The starting design is a nanobody (VHH) directed at a VRR-NUC domain-containing protein from Muribaculaceae. Its structures and binding outcomes, and those of every variant, are model predictions rather than assay measurements.

Target: MAQRKYSKNAAESEKSLERYLCELTKAAGGLPLKYYNPNATGYPDRILLFPDGAVIWVEMKTAGQLPTSLQAERIRRLREDMGQTVYICDSRRKAEQIIDRWKNPRHPGGRGKKGGES

Starting design: DVQLVESGGGLVQAGGSLRLSCAASGFTSGYSVMYWGRQAPGKGREWVSGINQDGDDTAYASSVKGRFTISRDNAKNTLYLQMNNLKPEDTALYYCVKLVFEDDPSGLPLSFTTYWGQGTQVTVSS

Predicted complex (target, then binder):
Amino acid sequence: MAQRKYSKNAAESEKSLERYLCELTKAAGGLPLKYYNPNATGYPDRILLFPDGAVIWVEMKTAGQLPTSLQAERIRRLREDMGQTVYICDSRRKAEQIIDRWKNPRHPGGRGKKGGES
Amino acid sequence: DVQLVESGGGLVQAGGSLRLSCAASGFTSGYSVMYWGRQAPGKGREWVSGINQDGDDTAYASSVKGRFTISRDNAKNTLYLQMNNLKPEDTALYYCVKLVFEDDPSGLPLSFTTYWGQGTQVTVSS
């Protein structure tokens, strides 16, 4: 087996990222609960609940993983048919961005790196 | 038609215990998440604890962890909060919240609605 120092992204497993997001959510005053509905597969498995009534859906992934086609359709349904805020979280930086956007909700989908794009 | 009714609040001395209940009525069957919030006089609302549909995932505010226990009885449509070792800082109006998912005919979520109870007062004297 490969040496442990060659194990890339072991510290950024889906479980590790989920724990980090949950800690950030609680620190921001939110409530991070699992959404598990056996009658509705493919939906994101975390919902973040905030005291003002806001609900944020988060699909947890490891870096380089994409949603399955079923998950992508459920995310589309949430966003487009149900008007929901849905993120894919595949890094600690993404987790931080999710919480920051809730705290600063002026411009969803803001452009932080470069100007000049739509 | 739908209703959330909290009960079990009251005046208690520090170190004491209370058990809050939130009876839910008029809701159709379906997936829901429930939680307790509280609001102290002159302060903003804060979450206290939450629980998913089957009770296999719970969360607690750090200020209450180890002292409070959330549970739900789906057969009775009732949410509970057992509050032990109460402190004056726990004095607040405690309210129940239910996030209810409405399904389409195929059983997939179509929408959800958040319902709020009126609250029950908890006052902890030193």

Numbering runs sequentially along each chain, not by an antibody scheme. The binder lies across the target's strands, with CDR1 against Leu31, Leu33, Ile47, Leu49 and the Tyr35–Asn37 loop. CDR2 meets the target's Lys34 and Arg46, the framework lies near its Gly30, and CDR3 reaches from its Val55 and Trp57 to the helix bearing Arg74 and Arg77. Each step edits the template, the best design so far.

## Step 1: G50E

The binder bearing G50E is predicted to engage the target far less tightly than the template does. Gly50 in CDR2 only grazes the target's Leu31 and Leu33, and with glutamate no reliable pose emerges. A charged side chain probably fits poorly against these leucines.

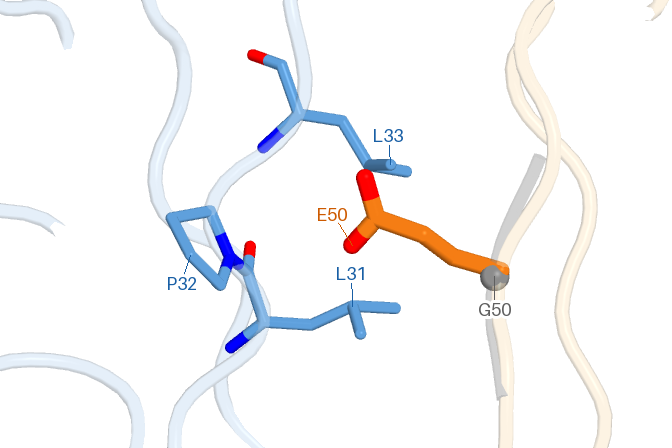
G50E laid onto the template's pose by target Leu31, Pro32 and Leu33, with the old side chain gray, the new orange and target residues blue. These views use one predicted model apiece and draw its polar contacts as dashes; the discussion ignores those that don't recur across predictions.

## Step 2: D104G

With D104G in place, predicted engagement is about as good as the template's. Asp104 in CDR3 forms a salt bridge with the target's Arg77, while glycine makes no lasting contact. The bridge seems dispensable, but removing it gains nothing and the template stays.

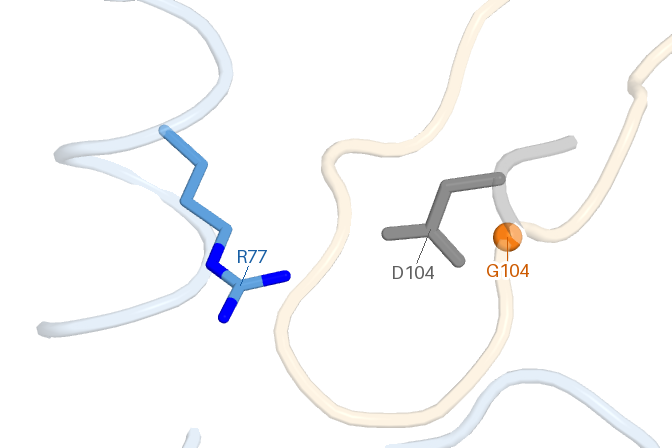
D104G beside target Arg77.

## Step 3: A59V

A59V appears to have little effect on predicted binding. Ala59 in CDR2 touches the target's Leu31. Valine adds Lys26 and Pro32, and the binder's Trp47 picks up the target's Pro51. There is room here, but filling it brings no clear benefit, so the edit is not kept.

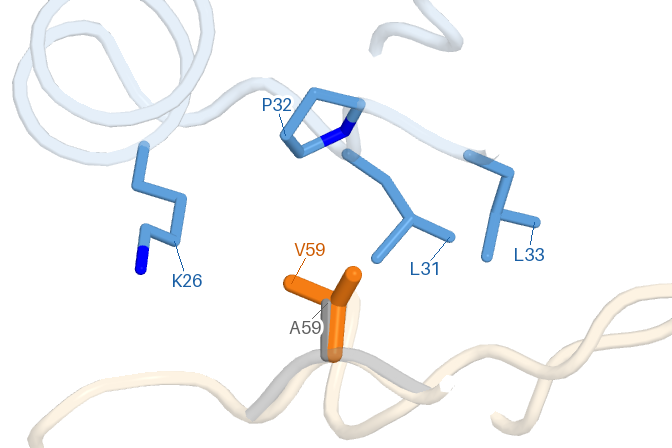
A59V with target Lys26, Leu31, Pro32 and Leu33.

## Step 4: F112G

Upon F112G, the complex is predicted to form far less readily. Phe112 in CDR3 rests against the target's Val55 and Gln84, and glycine loses both. New contacts from the binder's Tyr31, Trp47 and Phe101 do not compensate, suggesting that the ring is an important hydrophobic anchor.

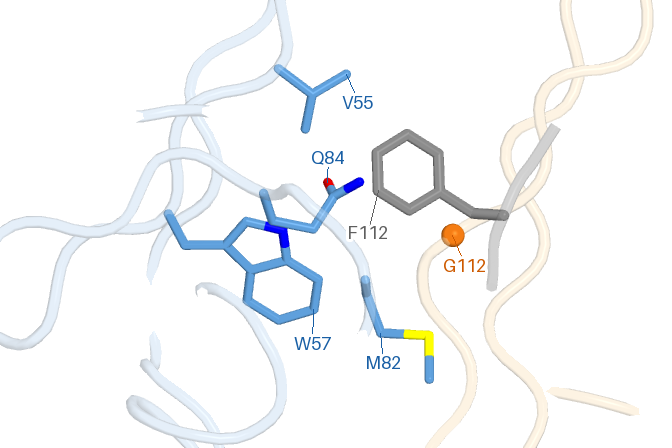
F112G with target Val55, Trp57, Met82 and Gln84.

## Step 5: D57T

D57T sends predicted binding sharply down. Asp57 in CDR2 lies against the target's Lys34, hydrogen-bonds to its backbone and forms a salt bridge with Arg46. Threonine yields no dependable pose, plausibly because this basic patch needs a negative charge.

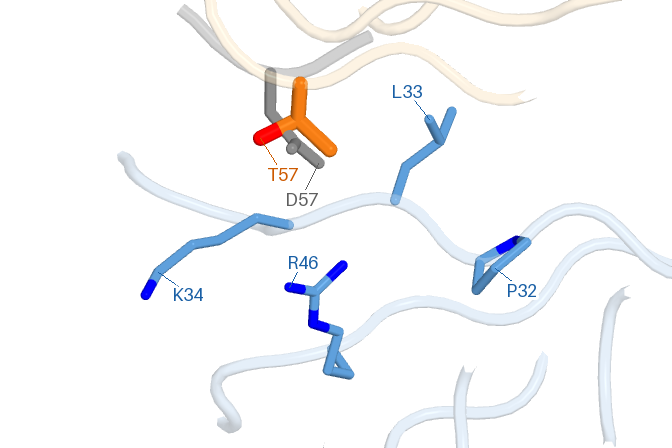
D57T with target Pro32, Leu33, Lys34 and Arg46.

## Step 6: G50V

The predicted affinity with G50V trails the template's by a wide margin. Valine should suit the target's Leu31 and Leu33 chemically, yet the binder finds no convincing placement. This points to a lack of space where Gly50 sits, beyond any problem with charge.

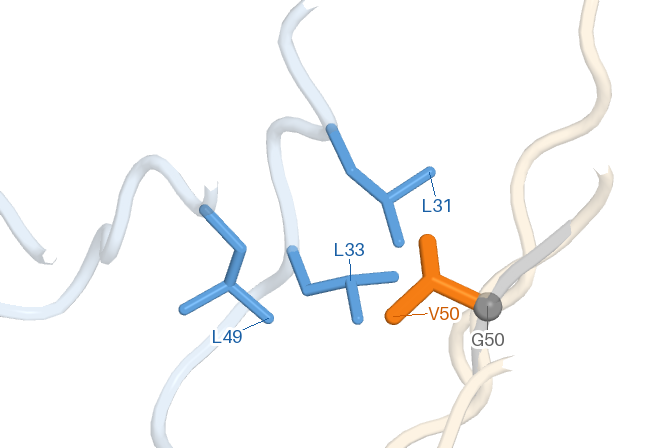
G50V laid onto the template's pose by target Leu31, Leu33 and Leu49.

## Step 7: G50I

The binder bearing G50I is expected to hold the target much less tightly than the template does. Isoleucine also leaves the pose unresolved. Glycine's light touch on the target's leucines probably reflects a close fit, with no cavity to fill.

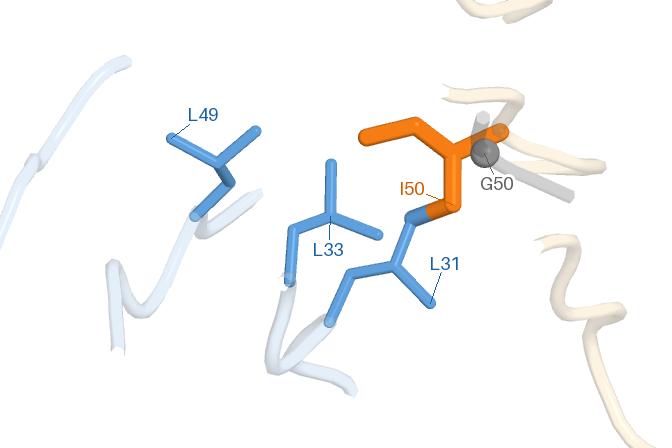
G50I with target Leu31, Leu33 and Leu49.

## Step 8: F112Y

With F112Y in place, the modelled engagement is worse than the template's. The pose shifts, and the ring leaves the target's Val55 and Gln84 for Gly115 and Gly116 near its C-terminus. The added hydroxyl may be hard to accommodate in the largely nonpolar original site.

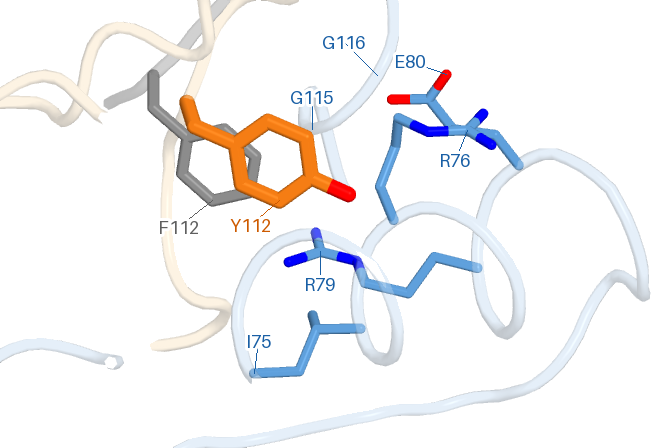
F112Y, with the old binder laid onto the new pose, near target Arg76, Arg79, Gly115 and Gly116.

## Step 9: P109L

P109L appears to leave predicted binding about unchanged. Pro109 in CDR3 contacts the target's Ala40 and Tyr43, and its backbone hydrogen-bonds to Arg77. Leucine instead meets Tyr87 in a different pose, so the tie does not show that it fits the original site. The template keeps proline.

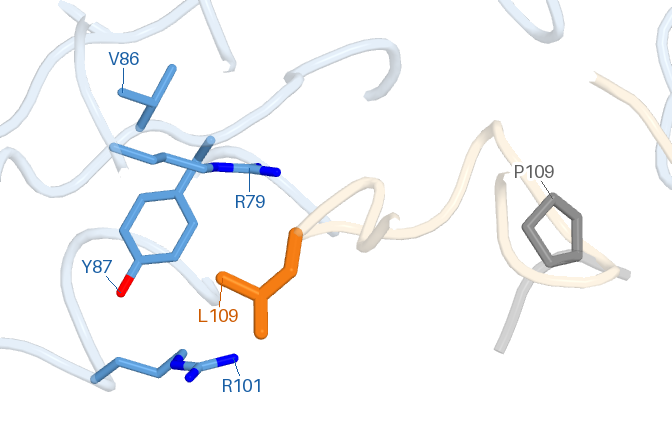
P109L, with the old binder laid onto the new pose, near target Arg79, Val86, Tyr87 and Arg101.

## Step 10: L99E

Upon L99E, the modelled complex forms much less readily. Leu99 in CDR3 just brushes the target's Leu49 and Val55, and glutamate gives no trustworthy pose. Burying a charge beside these nonpolar residues is the likely cost.

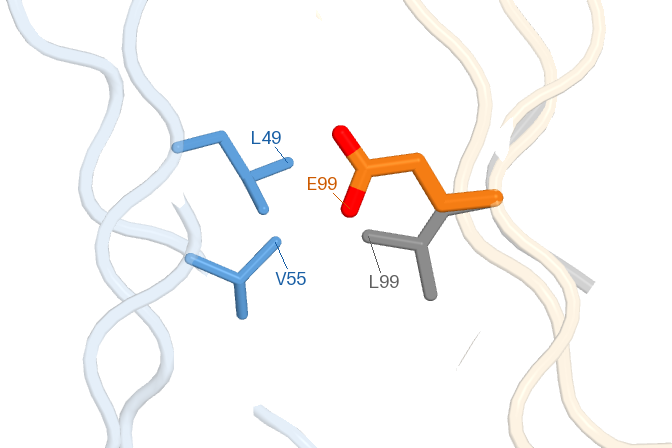
L99E laid onto the template's pose by target Leu49 and Val55.

## Step 11: L108Y

L108Y leaves predicted binding roughly flat. Leu108 in CDR3 touches the target's Ala40 and Arg74, whereas tyrosine lies along Glu73 and Arg77. The binder's Trp47 also trades backbone hydrogen bonds to the target's Gly29 and Gly30 for one to Phe50. These exchanges seem to balance, and the edit is not kept.

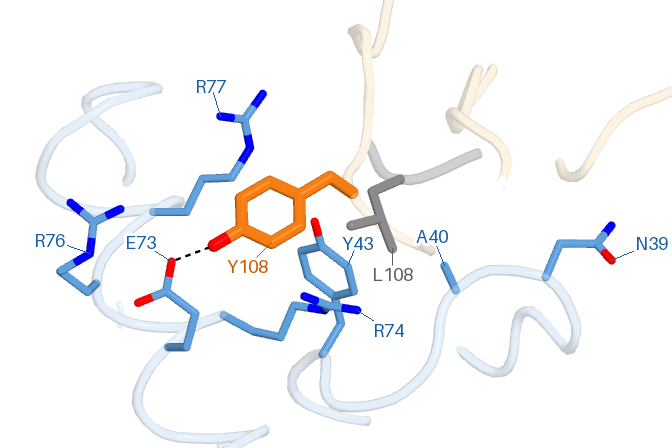
L108Y with target Ala40, Glu73, Arg74 and Arg77.

## Step 12: T58K

The predicted affinity with T58K exceeds the template's. Threonine and lysine at this CDR2 position both only skim the target's Leu33, and the binder's Val33 loses its contact with the target's Ile47. The contacts do not explain the gain. T58K joins the template.

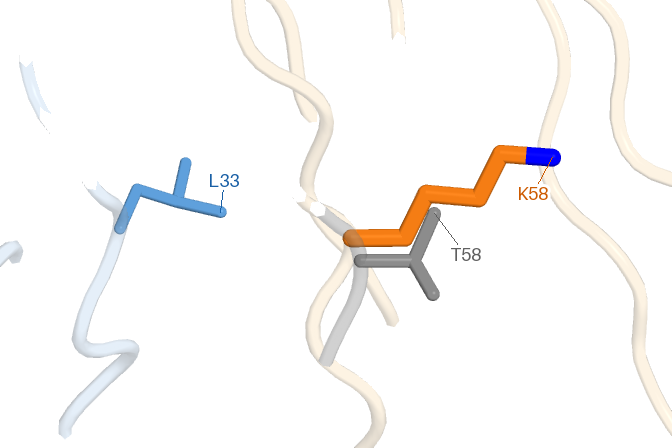
T58K beside target Leu33.

## Step 13: Y31F

The binder bearing Y31F is predicted to engage the target less tightly than the template does. Tyr31 in CDR1 lies against the target's Tyr35, Tyr36 and Asn37 and hydrogen-bonds to the Tyr36 backbone. Phenylalanine keeps the two aromatic contacts but loses Asn37 and the bond.

The binder's Asn52 also loses a hydrogen bond to the target's Lys34 backbone, though its Val33 gains contact with the target's Leu33. The hydroxyl seems to help hold this edge in register.

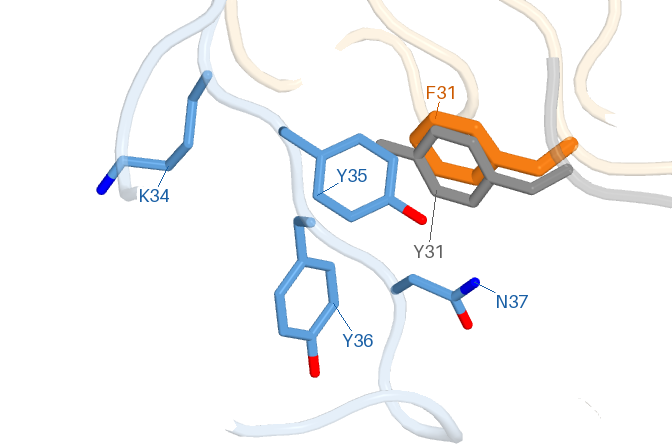
Y31F with target Lys34, Tyr35, Tyr36 and Asn37.

## Step 14: D57Y

With D57Y in place, predicted engagement is far worse than the template's, and no credible pose remains. Tyrosine is bulky and neutral, and cannot reproduce aspartate's salt bridge to the target's Arg46.

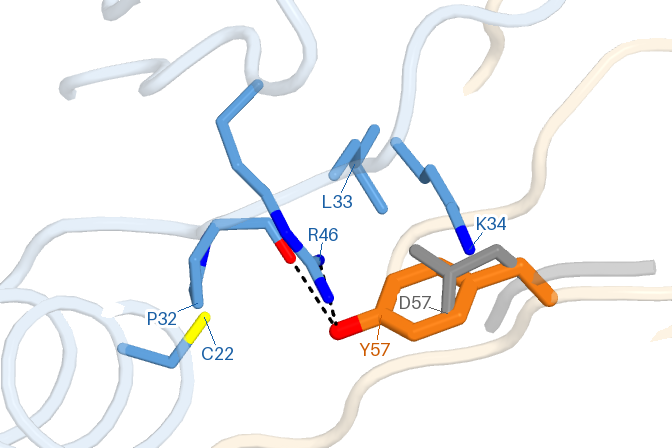
D57Y with target Pro32, Leu33, Lys34 and Arg46.

## Step 15: D57Q

D57Q appears to impair predicted binding severely, again leaving the pose uncertain. Glutamine can form hydrogen bonds but is longer and uncharged. Together with threonine and tyrosine, it suggests that the target's Lys34 and Arg46 need aspartate's charge, its compact geometry or both.

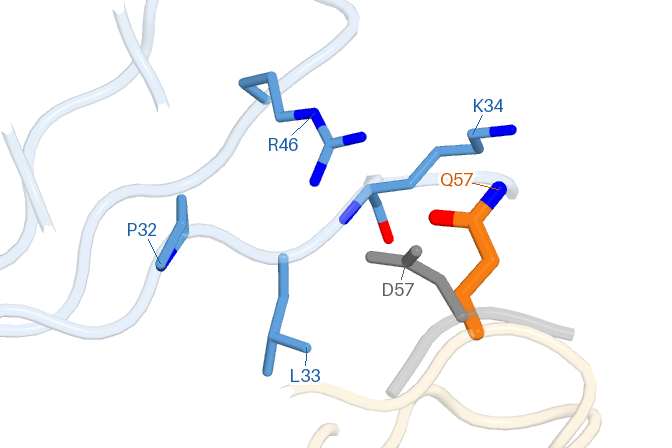
D57Q laid onto the template's pose by target Pro32, Leu33, Lys34 and Arg46.

## Step 16: V33L

Upon V33L, the complex is predicted to form more readily. In the current template, Val33 in CDR1 makes only glancing contact with the target's Leu33 and Leu49. Leucine settles against the target's Leu33 and Ile47, and the binder's Leu108 gains contact with the target's Arg77. The extra reach probably fills a hydrophobic gap. V33L joins T58K in the template.

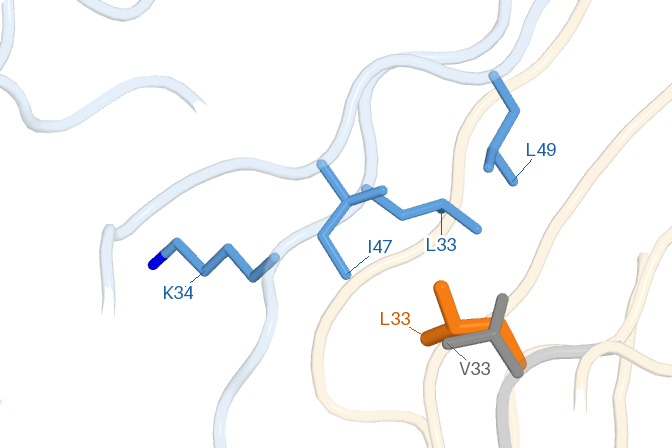
V33L with target Leu33, Lys34, Ile47 and Leu49.

## Step 17: P109E

P109E takes predicted binding far below the template's. Pro109 now sits against the target's Tyr43 and Met82, still hydrogen-bonded through its backbone to Arg77. With glutamate the binder adopts another pose, where the new residue touches the target's Tyr87, makes a backbone hydrogen bond to Arg79 and pairs with Arg101.

Both replacements relocate the binder, so proline may help shape the loop for the original site. The contacts do not explain why only glutamate is so costly.

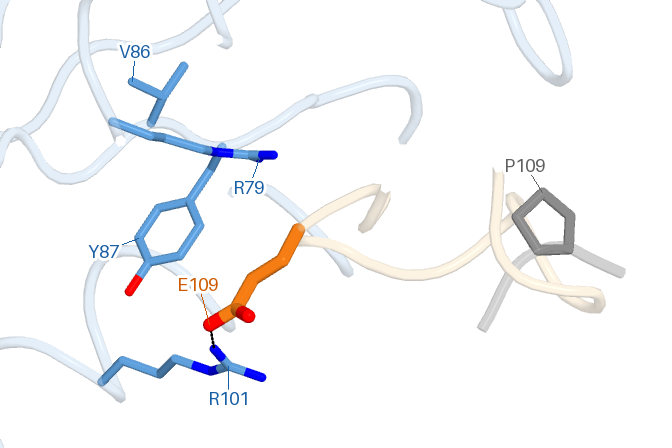
P109E, with the old binder laid onto the new pose, near target Arg79, Val86, Tyr87 and Arg101.

## Step 18: L33F

The predicted affinity with L33F falls far short of the template's. The binder's leucine fits against the target's Leu33 and Ile47, but phenylalanine ends up by Pro67, Thr68, Ser69 and Ala72 in a different pose. The rigid ring is probably too large for the original space.

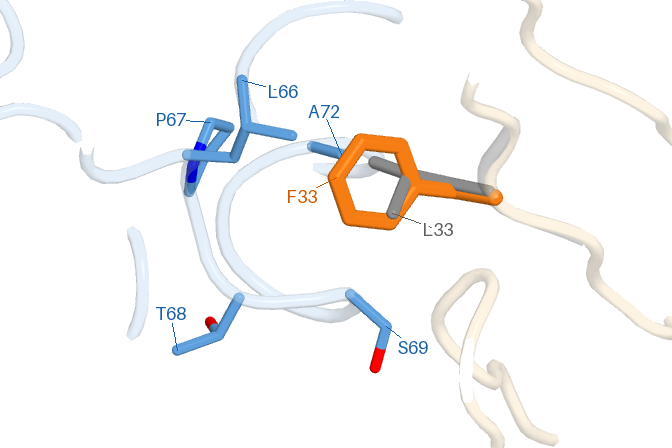
L33F, with the old binder laid onto the new pose, near target Pro67, Thr68, Ser69 and Ala72.

## The resulting design

The best design carries T58K and V33L. It is predicted to bind far better than the starting design, and its interface is modelled with confidence.

Final design: DVQLVESGGGLVQAGGSLRLSCAASGFTSGYSLMYWGRQAPGKGREWVSGINQDGDDKAYASSVKGRFTISRDNAKNTLYLQMNNLKPEDTALYYCVKLVFEDDPSGLPLSFTTYWGQGTQVTVSS

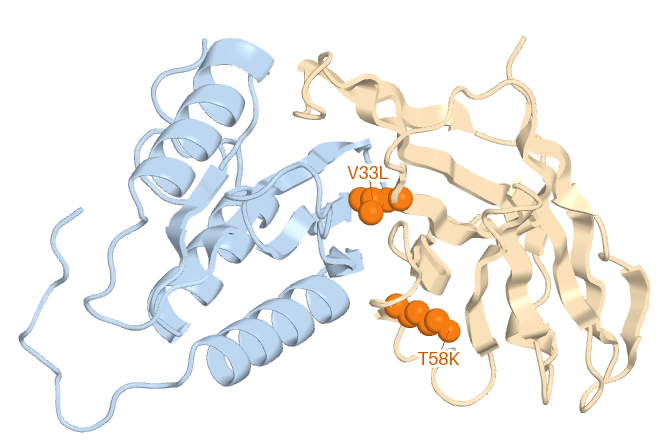
The whole final complex, with the target pale blue, the binder pale orange and the side chains that differ from the start as orange spheres.

## What the target wants

The predictions favor well-sized nonpolar side chains over the target's strands. On the binder, that means leucine at 33 against the target's Leu33 and Ile47, Phe112 against its Val55, Met82 and Gln84, and Leu99 near its Leu49 and Val55. Gly50 appears to allow the close approach. The binder's Tyr35, Trp47 and Phe101 also line the interface, but are untested.

Among polar contacts, the predictions favor Asp57 facing the target's Lys34 and Arg46, and Tyr31 with its hydroxyl at the target's Tyr36 backbone. Lysine is preferred to threonine at binder position 58 for unclear reasons, and Pro109 preserves the pose. Positions 59, 104 and 108 each tolerate the one replacement tried.

The predictions argue against added bulk at binder position 50, neutral substitutes for Asp57, glutamate at 99 or 109, phenylalanine at 31 or 33, and removing or hydroxylating the Phe112 ring.